# Nanobody substitutions against a phage gp6-like head-tail connector protein

The target was a phage gp6-like head-tail connector protein.

Target sequence: MTDYAFYMTVYLGDSIPQEDFDRLAKRAEEQIARYKRIYRVDAPDANSENMAICAMADALYYFETAQNGGIVTSSSIGSVSSSQKTDAIDISPKAQAAELYRCACQYLDIYRGCSLC

Starting nanobody, numbered sequentially along the chain: QVQLVESGGGLAQAGGSLRLSCAASGRISSTLRVAWFRQPPGKEREFVAAGSWYGIRSYYADSVKGRFTISRDNAKNTVYLQMNSLKPEDTAVYYCAAREGHLSYREEEYDYWGQGTQVTVSS

The predicted pose of the binder on its target:
């Protein structure tokens, strides 16, 4: 089980407040469960799945923050008035799914057919 | 690919302050973690402080707790190390390092490194 103590002391998480962690970790667990229904998923070490859950929770929190206006994204105002355009964060569902998969692959071996992710 | 450039080093008097900057360029992912390490003269490189671009918490070596503070400017893709109450033993080359995934106290787990900036504290 991945809890906030593991997030803080083993993963060394620094982004998610305690009140938000359990719900984000559960979403990460559900996504890993979906990967396991589709693919072969191996955890190389005892902590690998818990580390993946933490990384995916961080990514979920990052996207939630961006969606709620905490991170500057491509502005709807940028076409009308000039602004200092920086690299905008892609928060589309496809980009979020791809980032969650990338985070899982940092710690888990996910086999799609004959190749490792 | 992330490139890191440190700046802000120099000479300080004991009790003084300096602020180091670590500017990142390239792709800044949701899981990029940044740490400061330092190498005192004739010693091994050691952990100083760590955090993430969007983090609310920072981790510090015991030798710098209460004196050093990480801050962030996400609009500039820059992490700062505010060094207060400097001591001669803080003299070192300070390095900014980054990795994807979890934070680590171990320098060998970091993939991206800046060039280093010299901090010298005189008594």
């Amino acid at each position: 089980m991945t809890d906030y103590a593991f997030y803080m002391t083993v993963y060394l998480g620094d982004s998610i407040p305690q009140e938000d962690f359990d719900r984000l970790a559960k979403r990460a667990e559900e996504q890993i469960a979906r990967y396991k229904r589709i693919y072969r998923v191996d955890a190389p070490d005892a902590n690998s799945e818990n580390m993946a859950i933490c990384a995916m929770a961080d990514a979920l929190y990052y996207f939630e923050t961006a969606q709620n206006g905490g991170i500057v994204t491509s502005s709807s105002i940028g076409s009308v008035s000039s602004s200092q355009k920086t690299d905008a964060i892609d928060i589309s569902p496809k980009a979020q799914a791809a980032e969650l998969y990338r985070c899982a692959c940092q710690y888990l071996d996910i086999y799609r057919g004959c190749s490792l992710c | 690919q992330v490139q890191l450039v440190e700046s802000g080093g120099g000479l300080a008097q004991a009790g003084g302050s300096l602020r180091l900057s670590c500017a990142a360029s390239g792709r800044i992912s949701s899981t990029l973690r940044v740490a400061w390490f330092r190498q005192p003269p004739g010693k091994e490189r050691e952990f100083v402080a760590a955090g993430s671009w969007y983090g609310i918490r920072s981790y510090y070596a015991d030798s710098v707790k209460g004196r050093f503070t990480i801050s962030r400017d996400n609009a500039k893709n820059t992490v700062y190390l505010q060094m207060n109450s400097l001591k001669p033993e803080d003299t070192a080359v300070y390095y900014c390092a980054a990795r994807e995934g979890h934070l680590s106290y171990r320098e060998e787990e970091y993939d991206y490194w800046g060039q280093g900036t010299q901090v010298t504290v005189s008594s």

All structures and binding effects described here were predicted by computation, and none was measured.

## Serine 30 to tyrosine, tyrosine 105 to phenylalanine

With both substitutions made, binding was predicted to improve, and this design replaced the starting nanobody as the incumbent. In CDR1, Ser30 had rested against the target's Tyr62 and hydrogen-bonded to Glu99. Tyr30 did both and also covered Ala59 and Glu99 with its ring. In CDR3, Phe105 met the target's Leu12 as tyrosine had. The broader helix contact may have outweighed hydrogen bonds lost at the binder's Arg33 and His102, though neither substitution was tested alone.

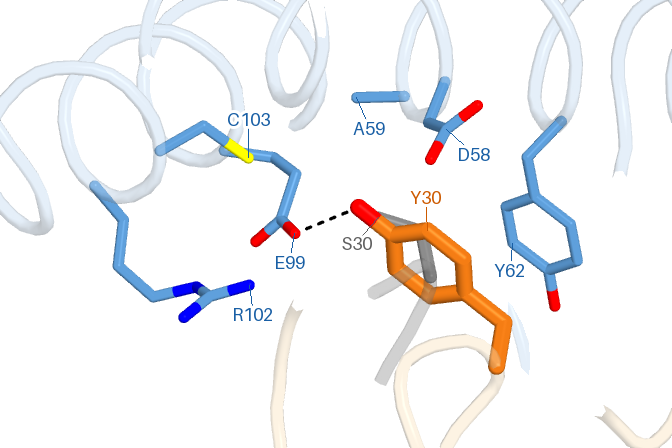
Serine 30 to tyrosine near the target's Ala59, Tyr62 and Glu99, with the old side chain gray, the new one orange and target residues blue. Each close-up shows one of several predicted models, with close polar atoms joined by dashes; some don't hold up in repeat predictions, and the text doesn't count them.

## Arginine 57 to lysine

This CDR2 variant was an equally effective binder in the prediction, and the incumbent stayed. Lys57 kept arginine's contact with the target's Met8 and its main-chain hydrogen bond to Asp14. It stopped packing against Asp14, which the binder's Arg33 now did. Another long, positive side chain apparently sufficed.

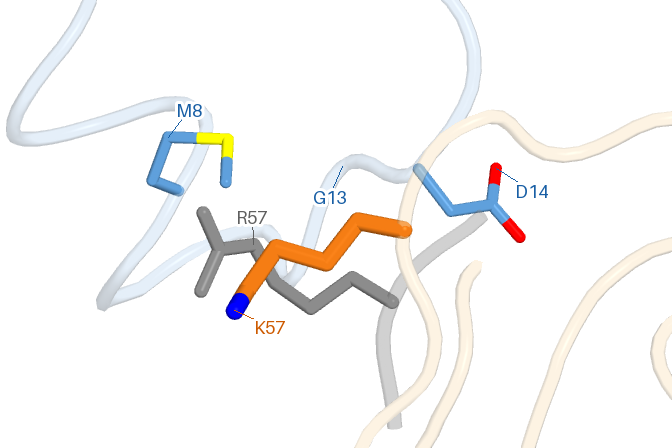
Arginine 57 to lysine beside the target's Met8, Gly13 and Asp14.

## Glycine 51 to lysine, phenylalanine 105 to methionine

The modelled interface for this pair was worse than the incumbent's, so it was dropped. In CDR2, Lys51 only grazed the target's Asp14, as glycine had, and formed no salt bridge. Met105 lost most of the ring's contact with the target's Leu12, one possible cost.

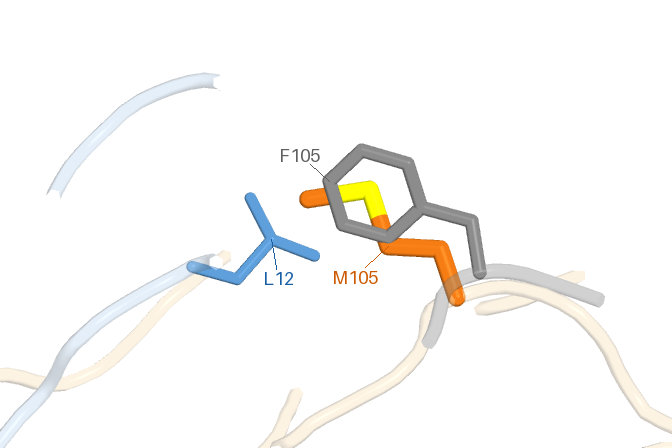
Phenylalanine 105 to methionine next to the target's Leu12.

## Leucine 103 to isoleucine

Predicted binding after this CDR3 substitution was stronger, making it the incumbent. Both isomers lay against the target's Leu12 and Asp14. The binder's His102 gained a hydrogen bond to the target's Tyr11 backbone but stopped packing against Tyr107. Isoleucine branches closer to the backbone and may have steadied CDR3, but the contacts gave no clear explanation.

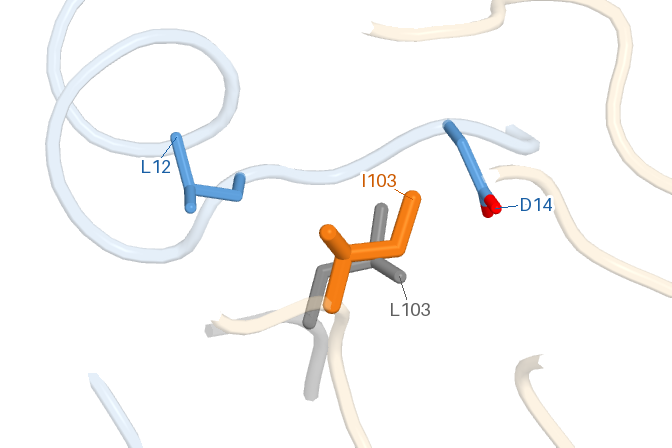
Leucine 103 to isoleucine against the target's Leu12 and Asp14.

## Threonine 31 to histidine, serine 52 to lysine

With these substitutions, the binder ranked far below the incumbent in predicted binding and was discarded. Thr31 in CDR1 had only brushed the target's Glu99 and Arg102, whereas Ser52 in CDR2 had hydrogen-bonded to Asp14, including through the backbone. The variant could not be placed reliably. Losing serine's close polar fit was a plausible cause, though His31 may have contributed.

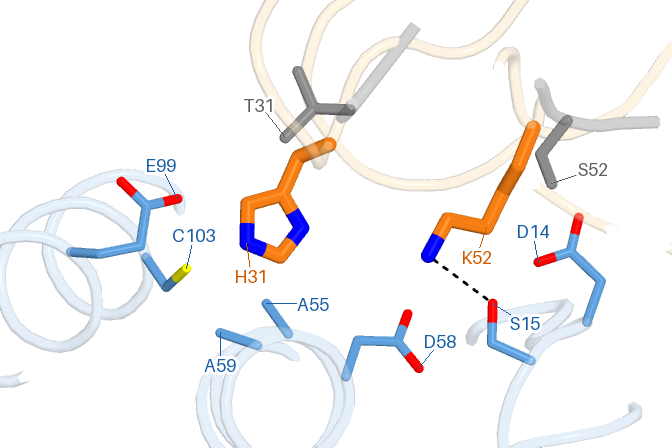
Threonine 31 to histidine and serine 52 to lysine, with the target's Asp14, Ser15 and Glu99.

## Tryptophan 53 to leucine, isoleucine 56 to phenylalanine, phenylalanine 105 to tyrosine

When all three were made, computed binding was better, and the design became the incumbent. In CDR2, neither residue at 53 touched the target consistently. Ile56 had lain against the target's Ser15 and Pro17, and Phe56 spread over the whole loop from Asp14 to Pro17, keeping the main-chain bond to Asp14. Tyr105 still met Leu12. The binder's Arg33 regained its hydrogen bond to the target's Tyr11, and framework Arg72 took over its salt bridge to Asp14. Wider loop coverage may have helped, but no substitution was isolated.

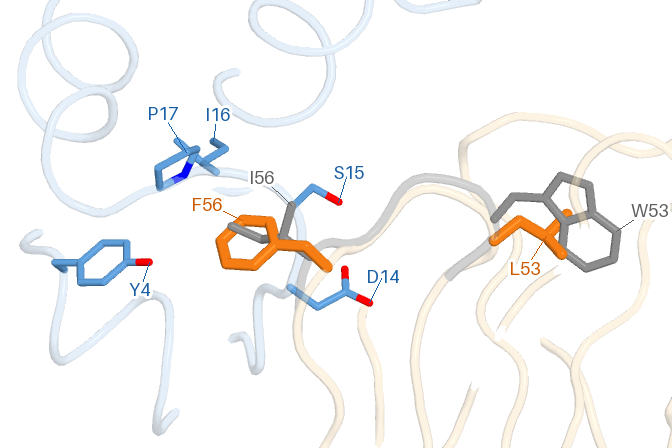
Isoleucine 56 to phenylalanine and tryptophan 53 to leucine, with the target loop from Asp14 to Pro17.

## Threonine 31 to leucine, tyrosine 54 to histidine, arginine 57 to glutamine

This variant of the incumbent was predicted to be a far weaker binder and was not kept. Leu31 remained peripheral, and His54 in CDR2 lost a faint contact with the target's Ser15. Gln57 still touched the target's Met8 and Asp14 but lacked arginine's hydrogen bonds to Tyr4, Gly13 and Asp14. The binder's Arg72 also lost its salt bridge. A shorter, neutral residue at 57 may have suited this acidic loop poorly.

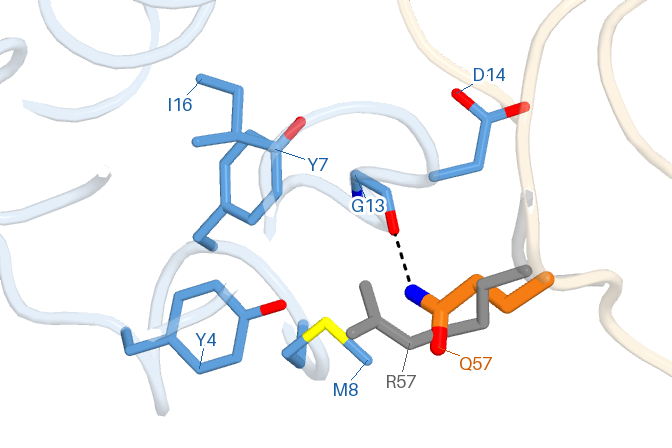
Arginine 57 to glutamine among the target's Tyr4, Met8, Gly13 and Asp14.

## Arginine 33 to methionine, serine 52 to asparagine, tyrosine 59 to tryptophan

The predicted interface here was far worse, and the incumbent remained. In CDR1, Arg33 had hydrogen-bonded to the target's Tyr11 and paired with Asp58, and uncharged Met33 did neither. Asn52 still bonded to the target's Asp14, without the backbone bond. In CDR2, Tyr59 had bonded to the target backbone at Met8 and Gly13 and covered Leu12, whereas Trp59 only leaned on Asp14. The binder shifted, probably because several polar anchors went together.

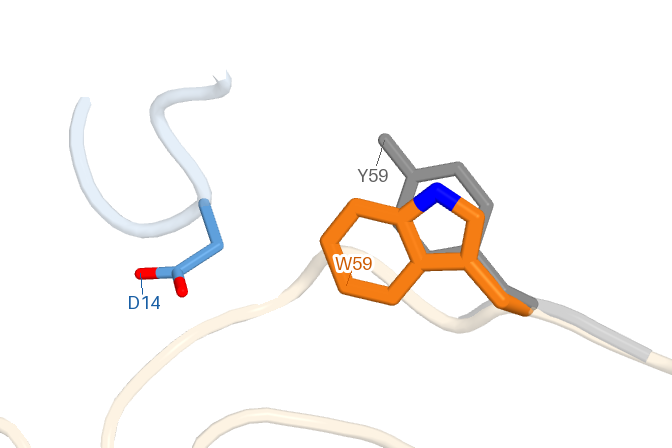
Tyrosine 59 to tryptophan near the target's Asp14, with the old binder laid onto the new pose.

## Tyrosine 30 to methionine, arginine 57 to leucine

Binding after these substitutions was computed to be far weaker, so neither was retained. Met30 kept tyrosine's packing and reached the target's Phe63, but lost the hydrogen bond to Glu99. Leu57 stayed against the target's Met8 and Asp14 while losing the bonds to Tyr4 and Gly13. Both sites traded polar groups for nonpolar ones, which new bonds from the binder's Thr31 and Glu100 to the target's Arg102 apparently could not offset.

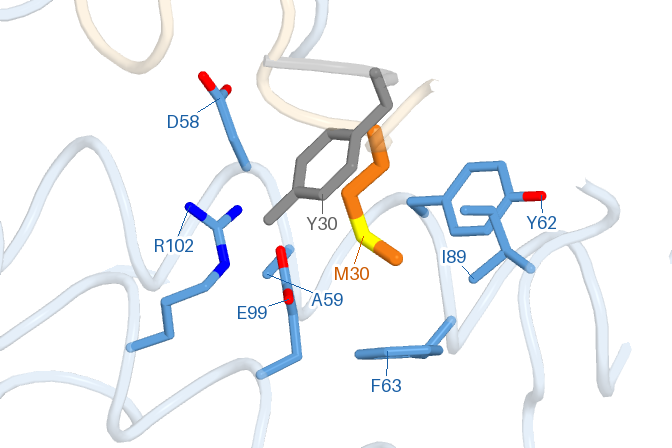
Tyrosine 30 to methionine among the target's Ala59, Tyr62, Phe63 and Glu99.

## Tyrosine 30 to isoleucine, phenylalanine 56 to tyrosine

With this pair, the binder likely ranked below the incumbent, which was kept. Ile30 reached the target's Phe63 but gave up Ala59 and the hydrogen bond to Glu99. Tyr56 reproduced phenylalanine's loop contacts, so position 30 seemed the likelier cause.

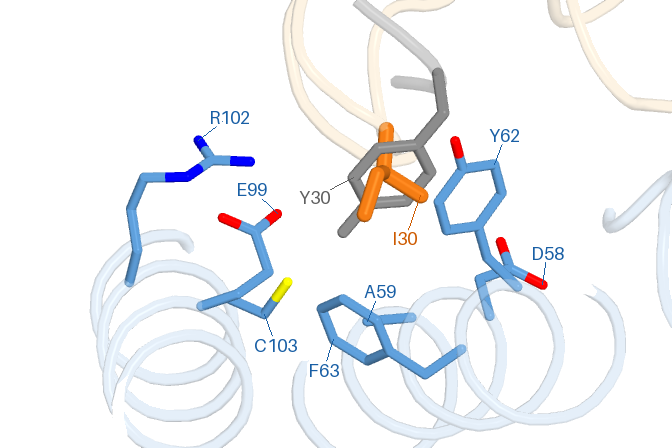
Tyrosine 30 to isoleucine near the target's Ala59, Tyr62, Phe63 and Glu99.

## Tyrosine 30 to tryptophan, glycine 51 to proline

Once both were made, predicted binding was far poorer, and the design was set aside. Trp30 kept tyrosine's contacts and added the target's Asp58, while Pro51 remained marginal to Asp14. The binder moved, its Arg33 left the target's Tyr11 and Asp58 for Asp14, and its Ser52 lost a backbone hydrogen bond. The bulkier ring may have displaced Arg33, or proline may have distorted CDR2.

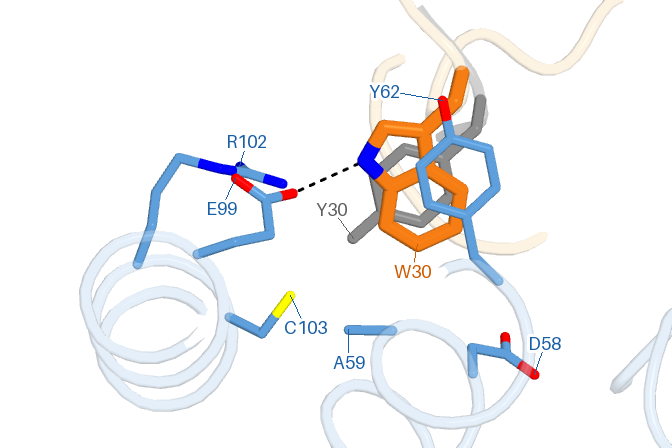
Tyrosine 30 to tryptophan beside the target's Asp58, Ala59, Tyr62 and Glu99.

## Phenylalanine 56 to histidine, tyrosine 59 to isoleucine

This variant was modelled as a weaker binder than the incumbent and was dropped. His56 retained only the target's Pro17, losing the main-chain bond to Asp14. Ile59 still touched the target's Leu12 but, lacking a hydroxyl, made no bonds to Met8 or Gly13. The binder shifted, consistent with a looser hold on the loop.

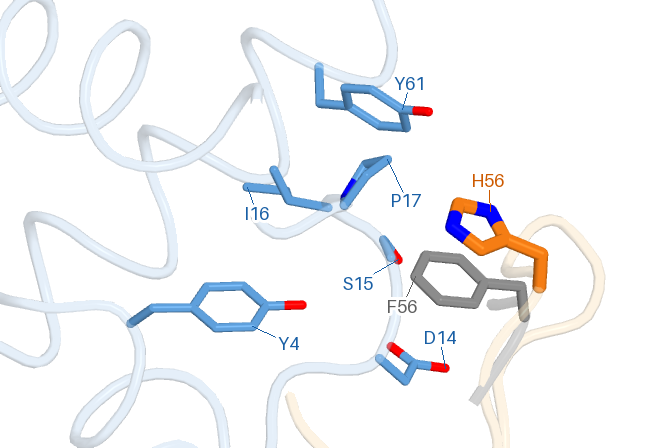
Phenylalanine 56 to histidine along the target's Asp14, Ser15, Ile16 and Pro17.

## Phenylalanine 56 to leucine, isoleucine 103 to leucine

The interface with two leucines was predicted to be worse, leaving the incumbent in place. Leu56 kept the main-chain bond but packed only against the target's Ser15 and Pro17. Leu103 met the target's Leu12 as isoleucine had, yet reversed an earlier favorable substitution, so either could have been responsible.

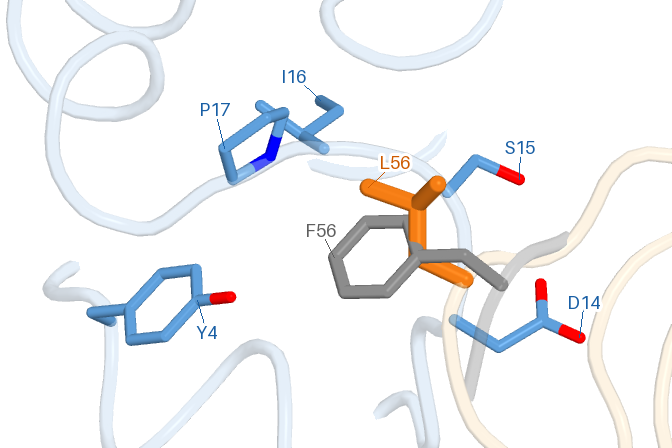
Phenylalanine 56 to leucine beside the target loop from Asp14 to Pro17.

## Threonine 31 to isoleucine, serine 52 to aspartate

Expected binding after this pair was far weaker, and it was discarded. No dependable binding arrangement emerged. Thr31 had been peripheral, while Ser52 had bonded to the target's Asp14, which aspartate could repel. However, designs with lysine or asparagine at 52 had also fared badly, suggesting a need for serine's small hydroxyl group, though each carried other substitutions.

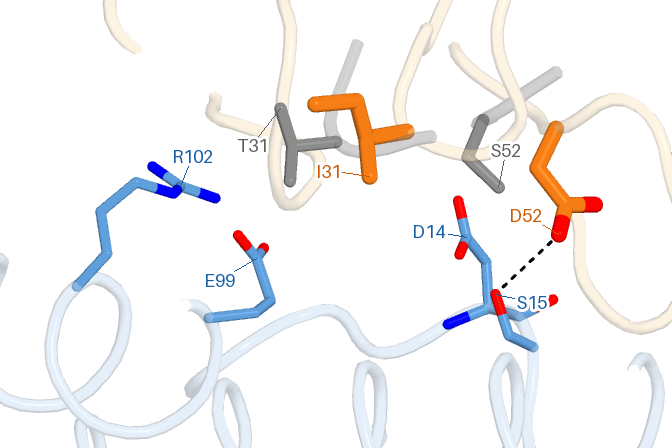
Serine 52 to aspartate and threonine 31 to isoleucine, with the target's Asp14, Ser15, Glu99 and Arg102.

## Glycine 51 to serine

With this substitution alone, the binder's predicted rank fell far below that of the incumbent, which stayed. Gly51 had scarcely reached the target's Asp14, yet the serine variant had no reliable placement. The contacts did not explain this. CDR2 may depend on glycine's backbone freedom, since the lysine and proline designs had also declined.

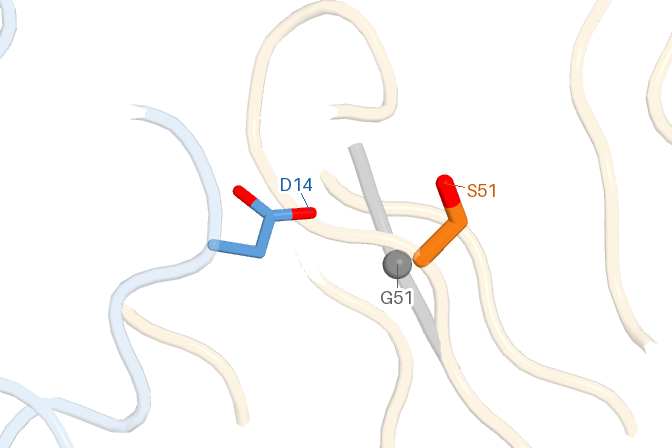
Glycine 51 to serine near the target's Asp14, with the variant laid onto the earlier design's pose.

## Phenylalanine 56 to tyrosine, glycine 101 to lysine

When these two were made, predicted binding improved, giving a new incumbent. Tyr56 kept the main-chain bond to the target's Asp14 but packed only against Ser15 and Pro17. In CDR3, Gly101 had hardly touched the target's Gln106 and Tyr107, whereas Lys101 lay along both and bonded to the Gln106 backbone. The binder's Glu100 and His102 gained backbone hydrogen bonds to the same helix, while its Arg57 lost those to Gly13 and Asp14. The added helix contacts may explain the gain, though Lys101 was never tested alone.

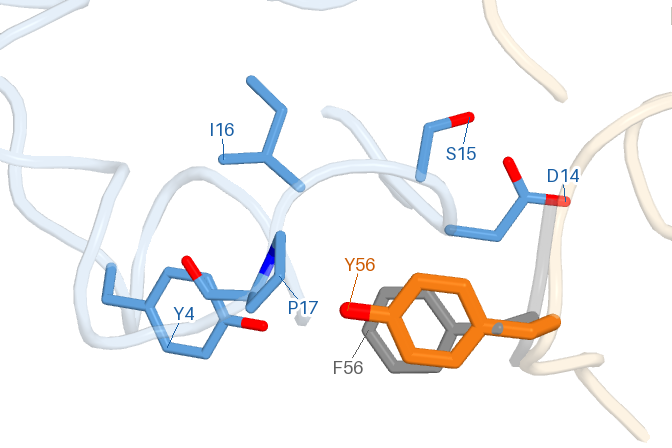
Phenylalanine 56 to tyrosine alongside the target's Asp14, Ser15, Ile16 and Pro17.

## Tyrosine 30 to phenylalanine, arginine 33 to leucine

This variant was a far weaker binder by prediction and was not kept. Phe30 preserved the packing but had no hydroxyl for the target's Glu99. Leu33 made no lasting contact, forfeiting arginine's bonds to the target's Tyr11 and Asp58. As with methionine at 33, losing that charged anchor probably mattered.

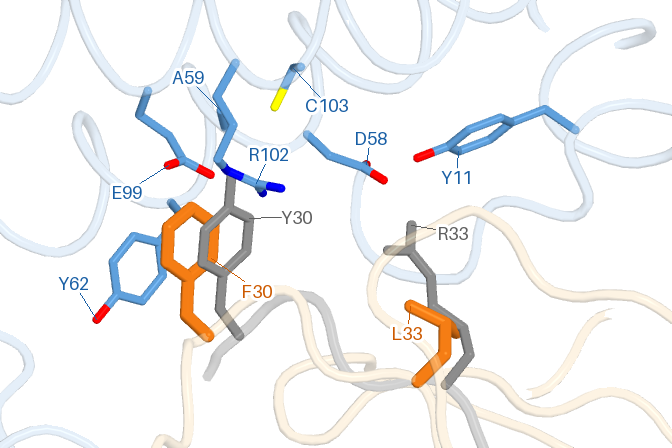
Tyrosine 30 to phenylalanine and arginine 33 to leucine, with the target's Tyr11, Asp58, Tyr62 and Glu99.

## Tyrosine 30 to arginine, tyrosine 105 to valine

The computed interface for this pair was worse than the incumbent's, and it was dropped. Arg30 kept the packing and formed a salt bridge with the target's Glu99, but sat near the like charge of Arg102. Val105 no longer held the target's Leu12. Repulsion, lost packing or both may have been the cost.

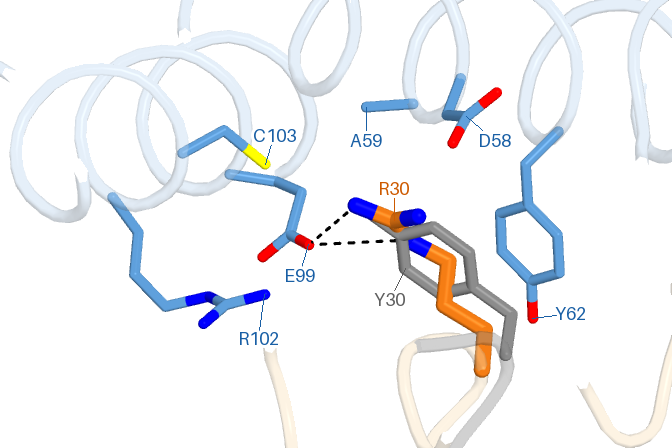
Tyrosine 30 to arginine near the target's Tyr62, Glu99 and Arg102.

## The resulting nanobody

The best design overall differed from the start at Tyr30, Leu53, Tyr56, Lys101 and Ile103. It was predicted to bind far better, with a confidently modelled interface.

Its sequence: QVQLVESGGGLAQAGGSLRLSCAASGRISYTLRVAWFRQPPGKEREFVAAGSLYGYRSYYADSVKGRFTISRDNAKNTVYLQMNSLKPEDTAVYYCAAREKHISYREEEYDYWGQGTQVTVSS

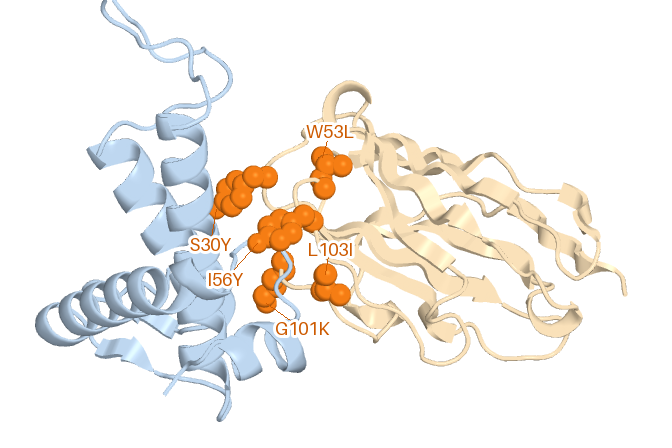
The whole final complex, with the target pale blue, the binder pale orange and side chains that differ from the start as orange spheres.

## What the predictions favored

On the target's helices, the predictions favored binder Tyr30, with a ring for Ala59 and Tyr62 and a hydroxyl for Glu99, and positively charged Arg33 for Tyr11 and Asp58. A long Lys101 lay along the target's Gln106 and Tyr107, while the binder's His102, never varied, met Tyr11, Met51 and Tyr107.

Around the target's Asp14 loop, they favored a small hydroxyl at binder position 52, phenylalanine or tyrosine at 56, a long positive side chain at 57, and Tyr59 for bonds to the target backbone. Framework Arg72 supplied a salt bridge to Asp14. Against the target's Leu12, isoleucine at 103 and an aromatic ring at 105 did best.

They argued against replacing the binder's Gly51, Ser52 or Tyr59, removing the charge at 33 or 57, and trading Tyr30's hydrogen bond for nonpolar contact. Most of this evidence came from combined substitutions, and only the changes to Lys57, Ile103 and Ser51 were tested singly.